# Substitutions in a nanobody directed at a CheW-like protein

The target was a CheW-like domain-containing protein from Nitrospirota.

Target sequence: MVEETVHLVTFLVGAEEYGLDINAITEVVRPLKITPLPKMPAFIEGVINLRGVIIPVVDLRNRFELHTVKNDPRVMRMVITRGAVPAEGTSPGLLGLVVDRVNEVIHVPKQAIDPAPEAATGRQAGFITGMGKVGDRLIILLGIGRILSRQERTALAEAGNA

Starting nanobody, numbered sequentially: EVQLVESGGGLVQAGGSLRLSCAASGRTSNVYGMGWFRQAPGKERTFVARIFWEADLTYYADSVKGRFTISRDNAKNTVYLQMNSLKPEDTAIYYCAADELLYSPGIKQYWGQGTQVTVSS

Here is the predicted structure of the unmutated complex.
């Protein structure tokens, strides 16, 4: 094999298309009821109950400080991920991400991925690992281990840990 | 405690079609991901197809994309693999796999015993 590829699930948050390694994704579901909890950190919208598993949820529109006037709940999805929080004790280490729309799975050669320049991503480049050019599309690559800061992971673990 | 039973394998001529089924039983309320793998003689088990619960988000190995279609019956705990335009290189034991959501650390996987698909020229 001369060329390595990454396999990305792509999705919209606001006007931009993002990609996340498919191996970080365990499930994609239609929006479930989010139950806000009083002691959760502010970046957590609340929890969902997915078949008996309680999963904290982050709204990526809010996280990226993108404000949309309307969203269409028919196309909104929750992307259930593994790797953003550690699996410890009875916690499965899952995190739900609210996105505006899930598009597709694409296979991107690694040479089509450039490092994210600081100017292109602004002050929030920490969770962006690169930029993929696929035809005319520009895909902003997210790193699953970078979606939450170390401090945020600690705060979440303290709020929910037994 | 999740059991997976594959069916639908058999002998078929090149260019033909087969439909595999995988029925899940037991503690299926914890199962969240299902897919297909295959193992050709003398080779390692390789990925074939996976379905996310969203019906329009499926994922295929490059070698089968366009020929194979994975689907799920919402009323049953059953996943299907429709295999069209079969080639001799598709000959393998096909395994259904499922992931258990509840268990930590790591995702526990369940495997069926496999169903043989043989494609003759």
């Amino acid at each position: 094999m001369v060329e390595e590829t990454v396999h990305l699930v792509t999705f919209l948050v606001g006007a931009e298309e993002y990609g996340l390694d498919i191996n970080a994704i365990t499930e994609v579901v239609r929006p479930l009821k989010i139950t806000p909890l009083p002691k959760m950190p502010a970046f957590i919208e609340g929890v969902i109950n997915l078949r008996g598993v309680i999963i904290p949820v982050v709204d990526l529109r809010n996280r990226f400080e993108l404000h949309t006037v309307k969203n269409d709940p028919r196309v909104m999805r929750m992307v259930i991920t593994r790797g953003a929080v550690p699996a410890e004790g009875t916690s499965p280490g899952l995190l739900g991400l609210v996105v505006d729309r899930v598009n597709e799975v694409i296979h991107v050669p690694k040479q089509a991925i450039d490092p994210a320049p600081e100017a292109a991503t602004g002050r929030q480049a920490g969770f962006i690992t690169g930029m993929g050019k696929v035809g005319d599309r520009l895909i902003i690559l997210l790193g699953i281990g970078r979606i939450l800061s170390r401090q945020e992971r600690t705060a979440l673990a303290e709020a929910g840990n037994a | 405690e999740v059991q997976l039973v594959e069916s639908g394998g058999g002998l078929v001529q090149a260019g033909g079609s087969l439909r595999l089924s995988c029925a899940a039983s037991g503690r299926t309320s914890n199962v969240y991901g299902m897919g297909w793998f295959r193992q050709a003689p003398g080779k390692e088990r390789t990925f074939v197809a996976r379905i996310f619960w969203e019906a329009d988000l499926t994922y295929y190995a490059d070698s089968v994309k366009g020929r194979f279609t994975i689907s799920r019956d919402n009323a049953k705990n059953t996943v299907y693999l429709q295999m069209n335009s079969l080639k001799p290189e598709d000959t393998a034991i096909y395994y259904c796999a499922a992931d258990e959501l509840l268990y930590s650390p790591g995702i526990k996987q369940y495997w069926g015993q496999g169903t043989q698909v043989t494609v003759s020229s």

All structures and binding effects reported here were computed; none were measured.

## Round 1

Binder phenylalanine 52, a CDR2 residue resting against target Ile22, Ile25 and Glu27, was changed to lysine. With this substitution, the nanobody ranked far below the reference, initially the starting design, in predicted binding. No reliable complex emerged, possibly because a charged amine suited the hydrophobic isoleucines poorly.

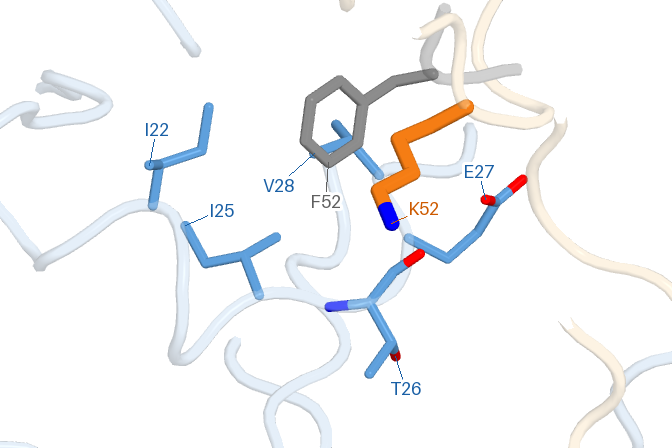
Phenylalanine 52 (gray) to lysine (orange), overlaid on the reference pose, with target Ile22, Ile25 and Glu27 in blue. Only one of the repeated predictions is pictured each time, with dashes for its possible hydrogen bonds; some don't hold up in repeat predictions, and the text doesn't count them.

## Round 2

In CDR3, serine 104, which grazed the target loop from Ala87 to Pro92, became glycine. This tended to leave predicted binding alone, and the reference was kept. Glycine brushed the same loop and binder Ile107 gained contact with target Thr26, suggesting that the serine hydroxyl had contributed little.

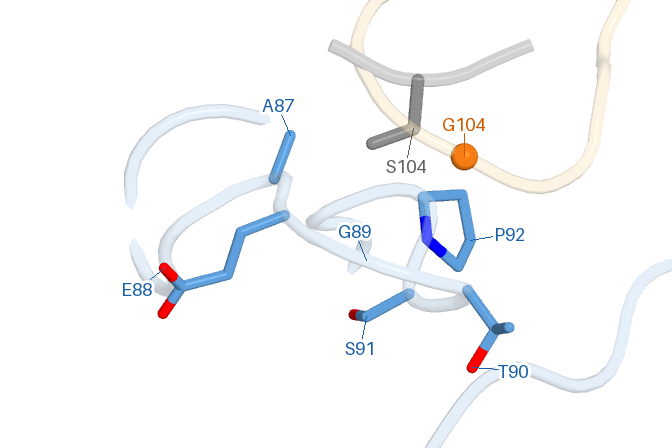
Serine 104 to glycine, beside target Ala87 through Pro92.

## Round 3

Leucine 57 to phenylalanine was paired with serine 104 to aspartate. The CDR2 leucine had packed against target Val9, Val102, Glu104 and Val105, while the serine skimmed the loop around target Gly89. The pair greatly hindered predicted binding and was discarded. No dependable pose was available to distinguish crowding at 57 from an unfavorable charge at 104.

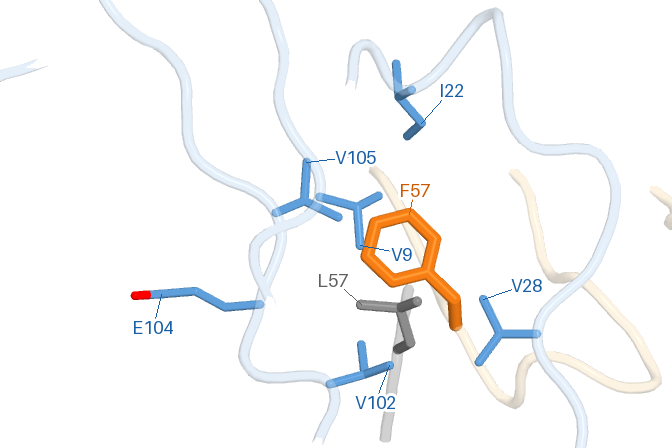
Leucine 57 to phenylalanine, overlaid on the reference pose, with target Val9, Val102, Glu104 and Val105.

## Round 4

Threonine 58 in CDR2, in marginal contact with target Val105, became proline. The variant ranked above the reference in predicted binding and replaced it. Proline remained equally peripheral, but binder Glu54 gained a hydrogen bond to the backbone of target Arg30. By restricting its own backbone, proline may have steadied CDR2.

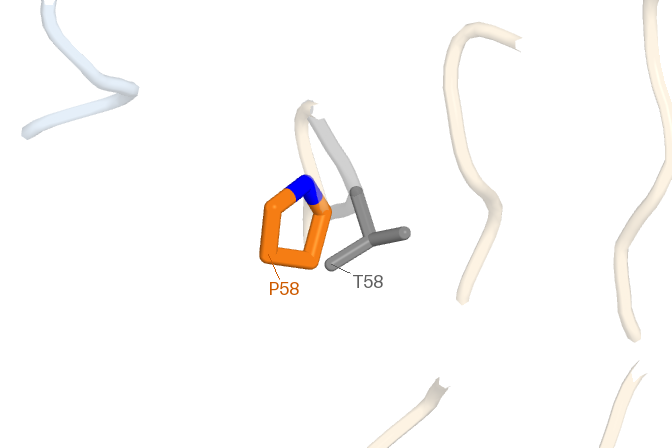
Threonine 58 to proline, with no target residue near enough to draw.

## Round 5

This round changed tyrosine 32 to asparagine and glycine 33 to methionine in CDR1, and serine 104 to arginine and proline 105 to glutamate in CDR3. Tyr32 had leaned on target Arg51, Gly33 lacked a stable contact, and the others grazed target Arg82. The combination tended to worsen modelled binding and was dropped.

Asn32 hydrogen-bonded to the target's Thr26 backbone and touched Glu27. Met33 brushed target Thr26, Arg104 met target Thr90, and Glu105 found no lasting partner. Lost contacts with target His7, Val9 and Arg30 perhaps outweighed these gains.

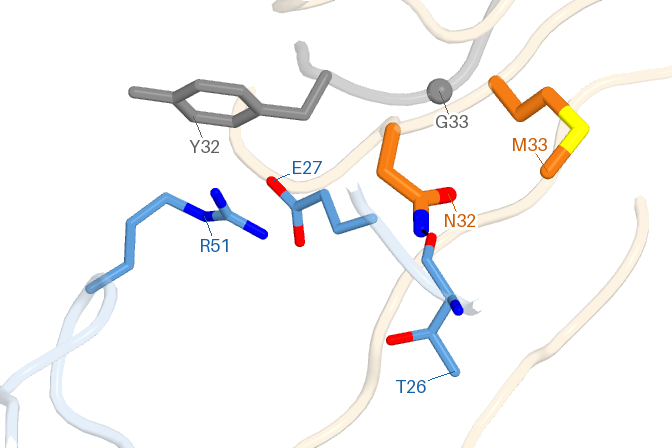
Tyrosine 32 to asparagine and glycine 33 to methionine, with target Thr26, Glu27 and Arg51.

## Round 6

Leucine 102 to arginine accompanied serine 104 to glycine; the old CDR3 residues had lightly touched target Leu50 and Arg82, respectively. The pair hindered predicted binding and was not retained. Arg102 only grazed target Val53 and Pro92, and Gly104 the Gly89 loop. Although binder Tyr103 gained packing against target Val53, Tyr32 moved from target Arg51 to Thr26 and the Arg30 bond disappeared, suggesting a less favorable seating.

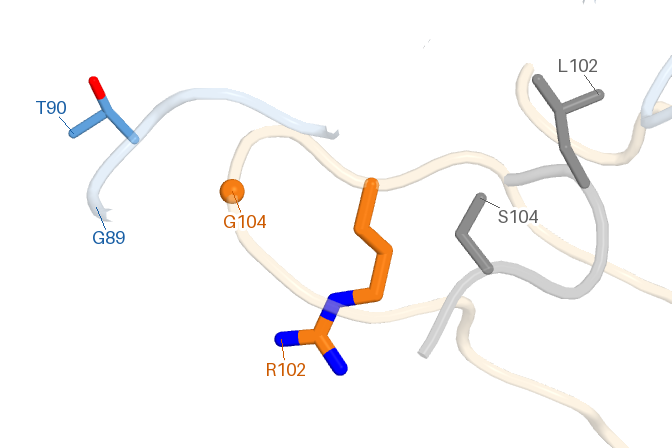
Leucine 102 to arginine and serine 104 to glycine near target Gly89 and Thr90, with the reference overlaid on the new pose.

## Round 7

Leucine 102, at the edge of target Leu50, was changed to arginine alone. The variant ranked below the reference in computed binding and was set aside. Arginine merely brushed target Val53. Binder Ile107 reached target Arg82, but Tyr32 shifted as before and contacts with target Arg30 and Val9 were lost. The arginine therefore probably explained the preceding result too, perhaps by bringing charge toward a hydrophobic surface.

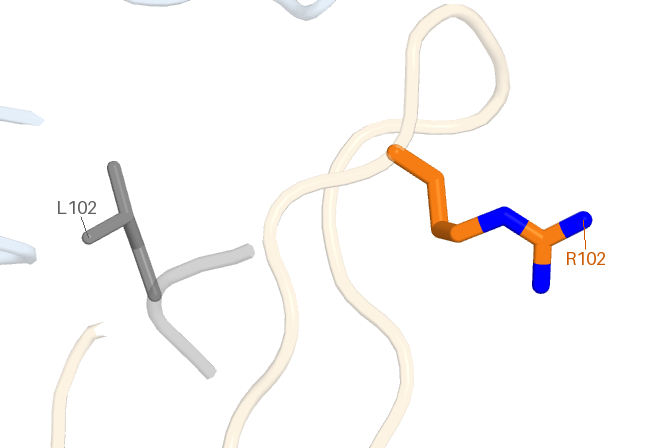
Leucine 102 to arginine, with the reference overlaid on the new pose and no target residue near enough to draw.

## Round 8

Phenylalanine 52 to lysine recurred in the Pro58 background, where the ring contacted target Ile22, Ile25, Glu27 and Val28. It worsened predicted binding severely and was rejected. Again no credible complex formed, consistent with a need for nonpolar packing here.

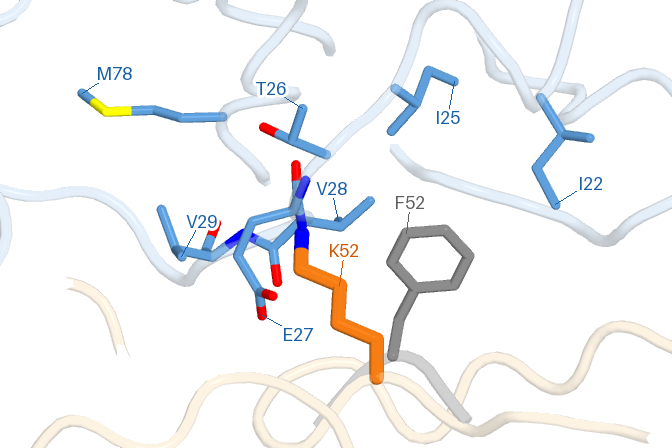
Phenylalanine 52 to lysine, overlaid on the reference pose, with target Ile22, Ile25, Glu27 and Val28.

## Round 9

Tyrosine 32 to asparagine was combined with tryptophan 53 to arginine. The tyrosine had rested on target Arg51, whereas the CDR2 tryptophan scarcely reached target Glu27. For this binder, the pair greatly helped predicted binding, and the variant became the reference.

Asn32 hydrogen-bonded to target Arg51 and the Thr26 backbone. Arg53 packed against target Arg51, and the binder backbone at 53 and 54 bonded to target Glu27, replacing the Arg30 bond. This polar network apparently outweighed the nearby like charges, Arg53 beside target Arg51 and Glu54 beside target Glu27. Neither substitution was tested alone.

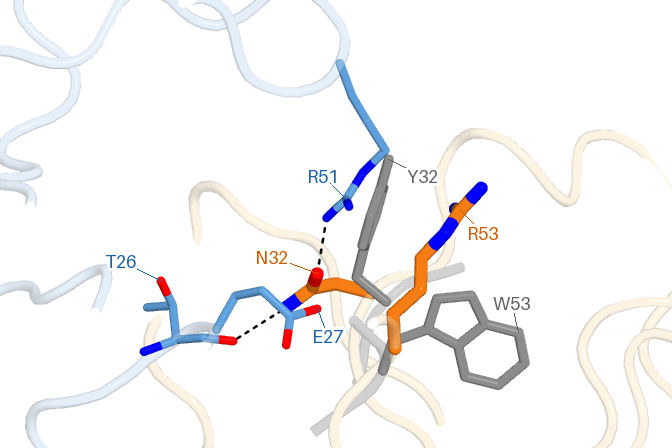
Tyrosine 32 to asparagine and tryptophan 53 to arginine near target Thr26, Glu27 and Arg51, with the reference overlaid on the new pose.

## Round 10

Tyrosine 59 to histidine in CDR2 joined leucine 101 to tyrosine, leucine 102 to arginine and tyrosine 103 to lysine in CDR3. On the target, Tyr59 had contacted Ile22 and Val105, and Leu101 had covered Leu50 and Val53. Leu102 had met target Val53 and Pro92, its backbone bonding to Arg82, while Tyr103 grazed target Thr26 and Arg82. The variant ranked above the reference in predicted binding and succeeded it.

His59 hydrogen-bonded to target His7 and retained Ile22. Tyr101 bonded to target Thr26 and Glu27 while covering Leu50, Val53 and Leu94. Arg102 and Lys103 only skimmed the target loop around Pro92. Credit could not be divided, and Arg102, unfavorable alone earlier, may simply have been carried along.

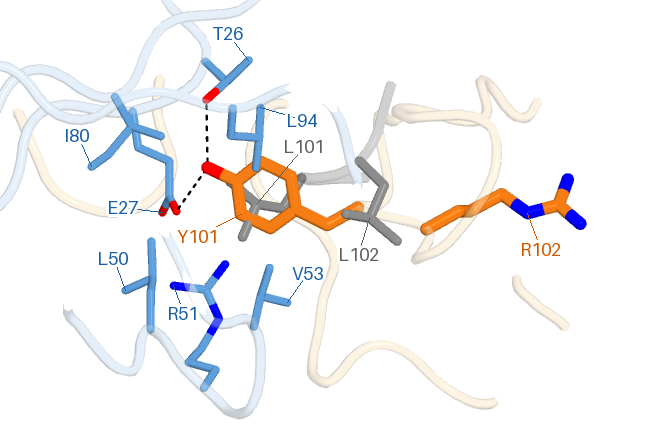
Leucine 101 to tyrosine and leucine 102 to arginine, with target Thr26, Glu27, Leu50, Val53 and Leu94.

## Round 11

Phenylalanine 52 to tyrosine came with arginine 102 to valine. The ring had lain against target Ile22, Ile25, Thr26 and Glu27; the arginine grazed target Pro92. Together they sharply worsened modelled binding, and the reference stood. Tyr52 traded packing against target Ile25 for a hydrogen bond to its backbone, and Val102 made no persistent contact. Burying a hydroxyl may have cost more than the bond returned, although an effect of valine could not be excluded.

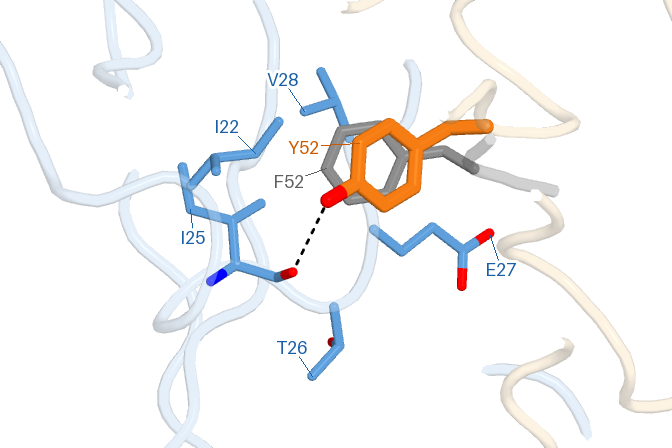
Phenylalanine 52 to tyrosine, with target Ile22, Ile25, Thr26 and Glu27.

## Round 12

Tyrosine 101, which bridged target Thr26 and Glu27 and the hydrophobic Leu50 patch, became tryptophan, and arginine 102, near target Pro92, reverted to leucine. The pair was predicted to be binding-neutral and was not adopted. Trp101 kept the packing and the target Thr26 bond, lost the Glu27 bond and reached Ile80, while Leu102 stayed peripheral. Gains and losses plausibly cancelled.

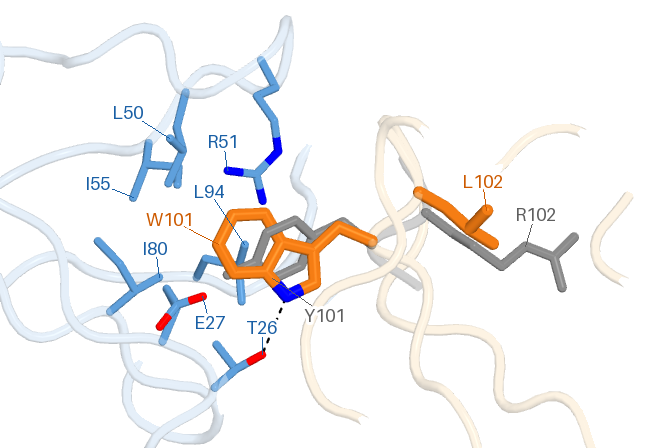
Tyrosine 101 to tryptophan and arginine 102 to leucine, with target Thr26, Leu50, Ile80 and Leu94.

## Round 13

Tyrosine 101, hydrogen-bonded to target Thr26 and Glu27, was changed to isoleucine. In predicted binding the variant ranked alongside the reference, which was retained. Isoleucine packed only against target Thr26 and Val53, but binder Asn32 and Arg53 recovered their earlier hydrogen bonds. The tyrosine's bonds thus seemed replaceable.

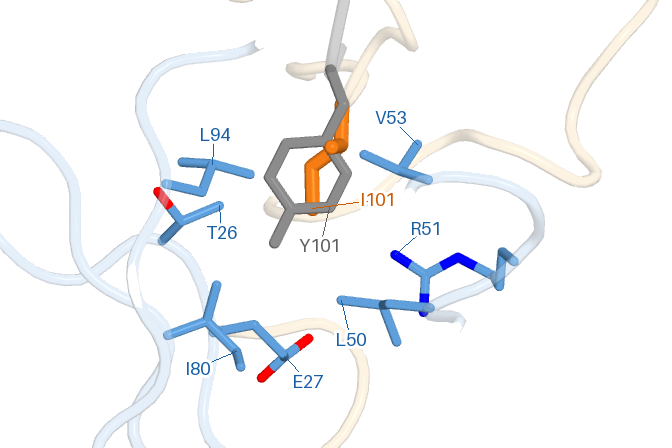
Tyrosine 101 to isoleucine, with target Thr26, Glu27, Leu50 and Val53.

## Round 14

Tyrosine 101, whose ring covered target Leu50, Val53 and Leu94, became arginine. This greatly worsened computed binding and was discarded. Arginine formed a salt bridge with target Glu27 and a hydrogen bond to the Leu50 backbone, yet lay on the hydrophobic patch close to target Arg51. Desolvation and charge repulsion probably exceeded the benefit.

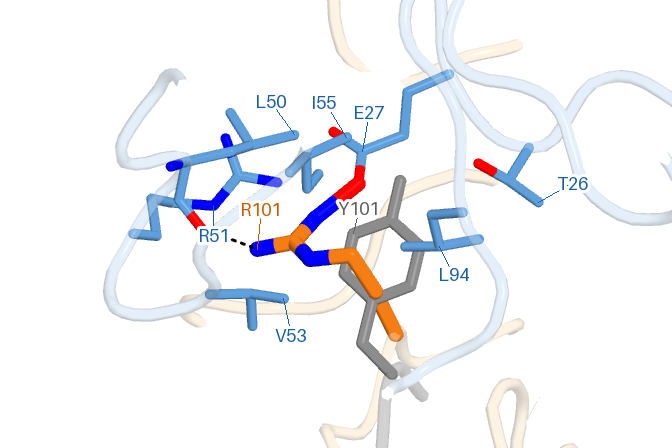
Tyrosine 101 to arginine, with target Glu27, Leu50, Arg51, Val53 and Leu94.

## Round 15

Phenylalanine 52 to leucine was paired with leucine 57 to phenylalanine. The former had contacted target Ile22 and Ile25 through Glu27, the latter target Val28, Val102, Glu104 and Val105. The exchange hindered predicted binding and was not kept. Phe57 preserved the leucine's partners, but Leu52 retained only target Glu27, and binder Ala55 lost target Val28. Uncovering the target isoleucines was a plausible cause, despite a new bond from binder Arg50 to the target's Ile25 backbone.

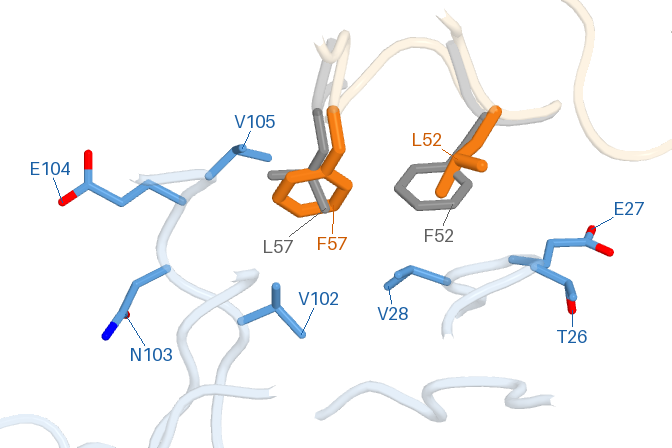
Phenylalanine 52 to leucine and leucine 57 to phenylalanine, with target Glu27, Val28, Val102 and Val105.

## The final design and the target's preferences

The design from round 10 was the best overall, far above the start in predicted binding. It carried Asn32, Arg53, Pro58, His59, Tyr101, Arg102 and Lys103.

Final sequence: EVQLVESGGGLVQAGGSLRLSCAASGRTSNVNGMGWFRQAPGKERTFVARIFREADLPHYADSVKGRFTISRDNAKNTVYLQMNSLKPEDTAIYYCAADEYRKSPGIKQYWGQGTQVTVSS

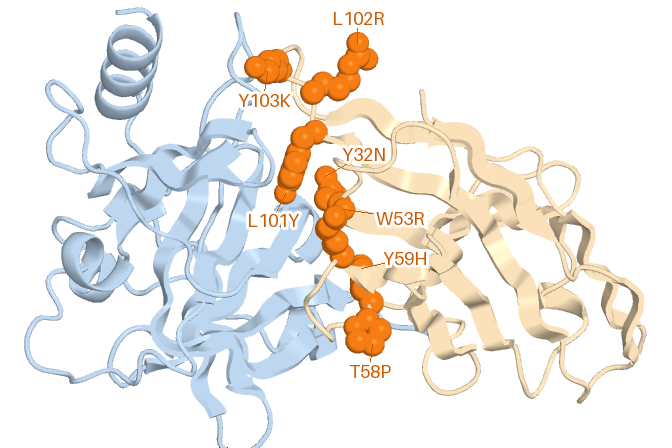
The final complex, with the target pale blue, the binder pale orange and substituted side chains as orange spheres.

The predictions favored a hydrophobic CDR2 core, with Phe52 against target Ile22 and Ile25, Leu57 against the target's valine-rich strands, and proline at 58. Position 101 suited an uncharged side chain with a substantial nonpolar surface, whether tyrosine, tryptophan or isoleucine. Around these, the favored design placed polar residues: Asn32 and Arg53 near target Glu27 and Arg51, and His59 at target His7, each supported only in combination. Binder Arg50 added a hydrogen bond to the target's Thr26 backbone, and framework Asp62 bonded to target Thr5, His7 and His107.

The predictions disfavored every variant that replaced Phe52, as well as arginine at 101 and arginine introduced alone at 102. They argued especially against placing charge on the target's hydrophobic patches, even where it offered a salt bridge.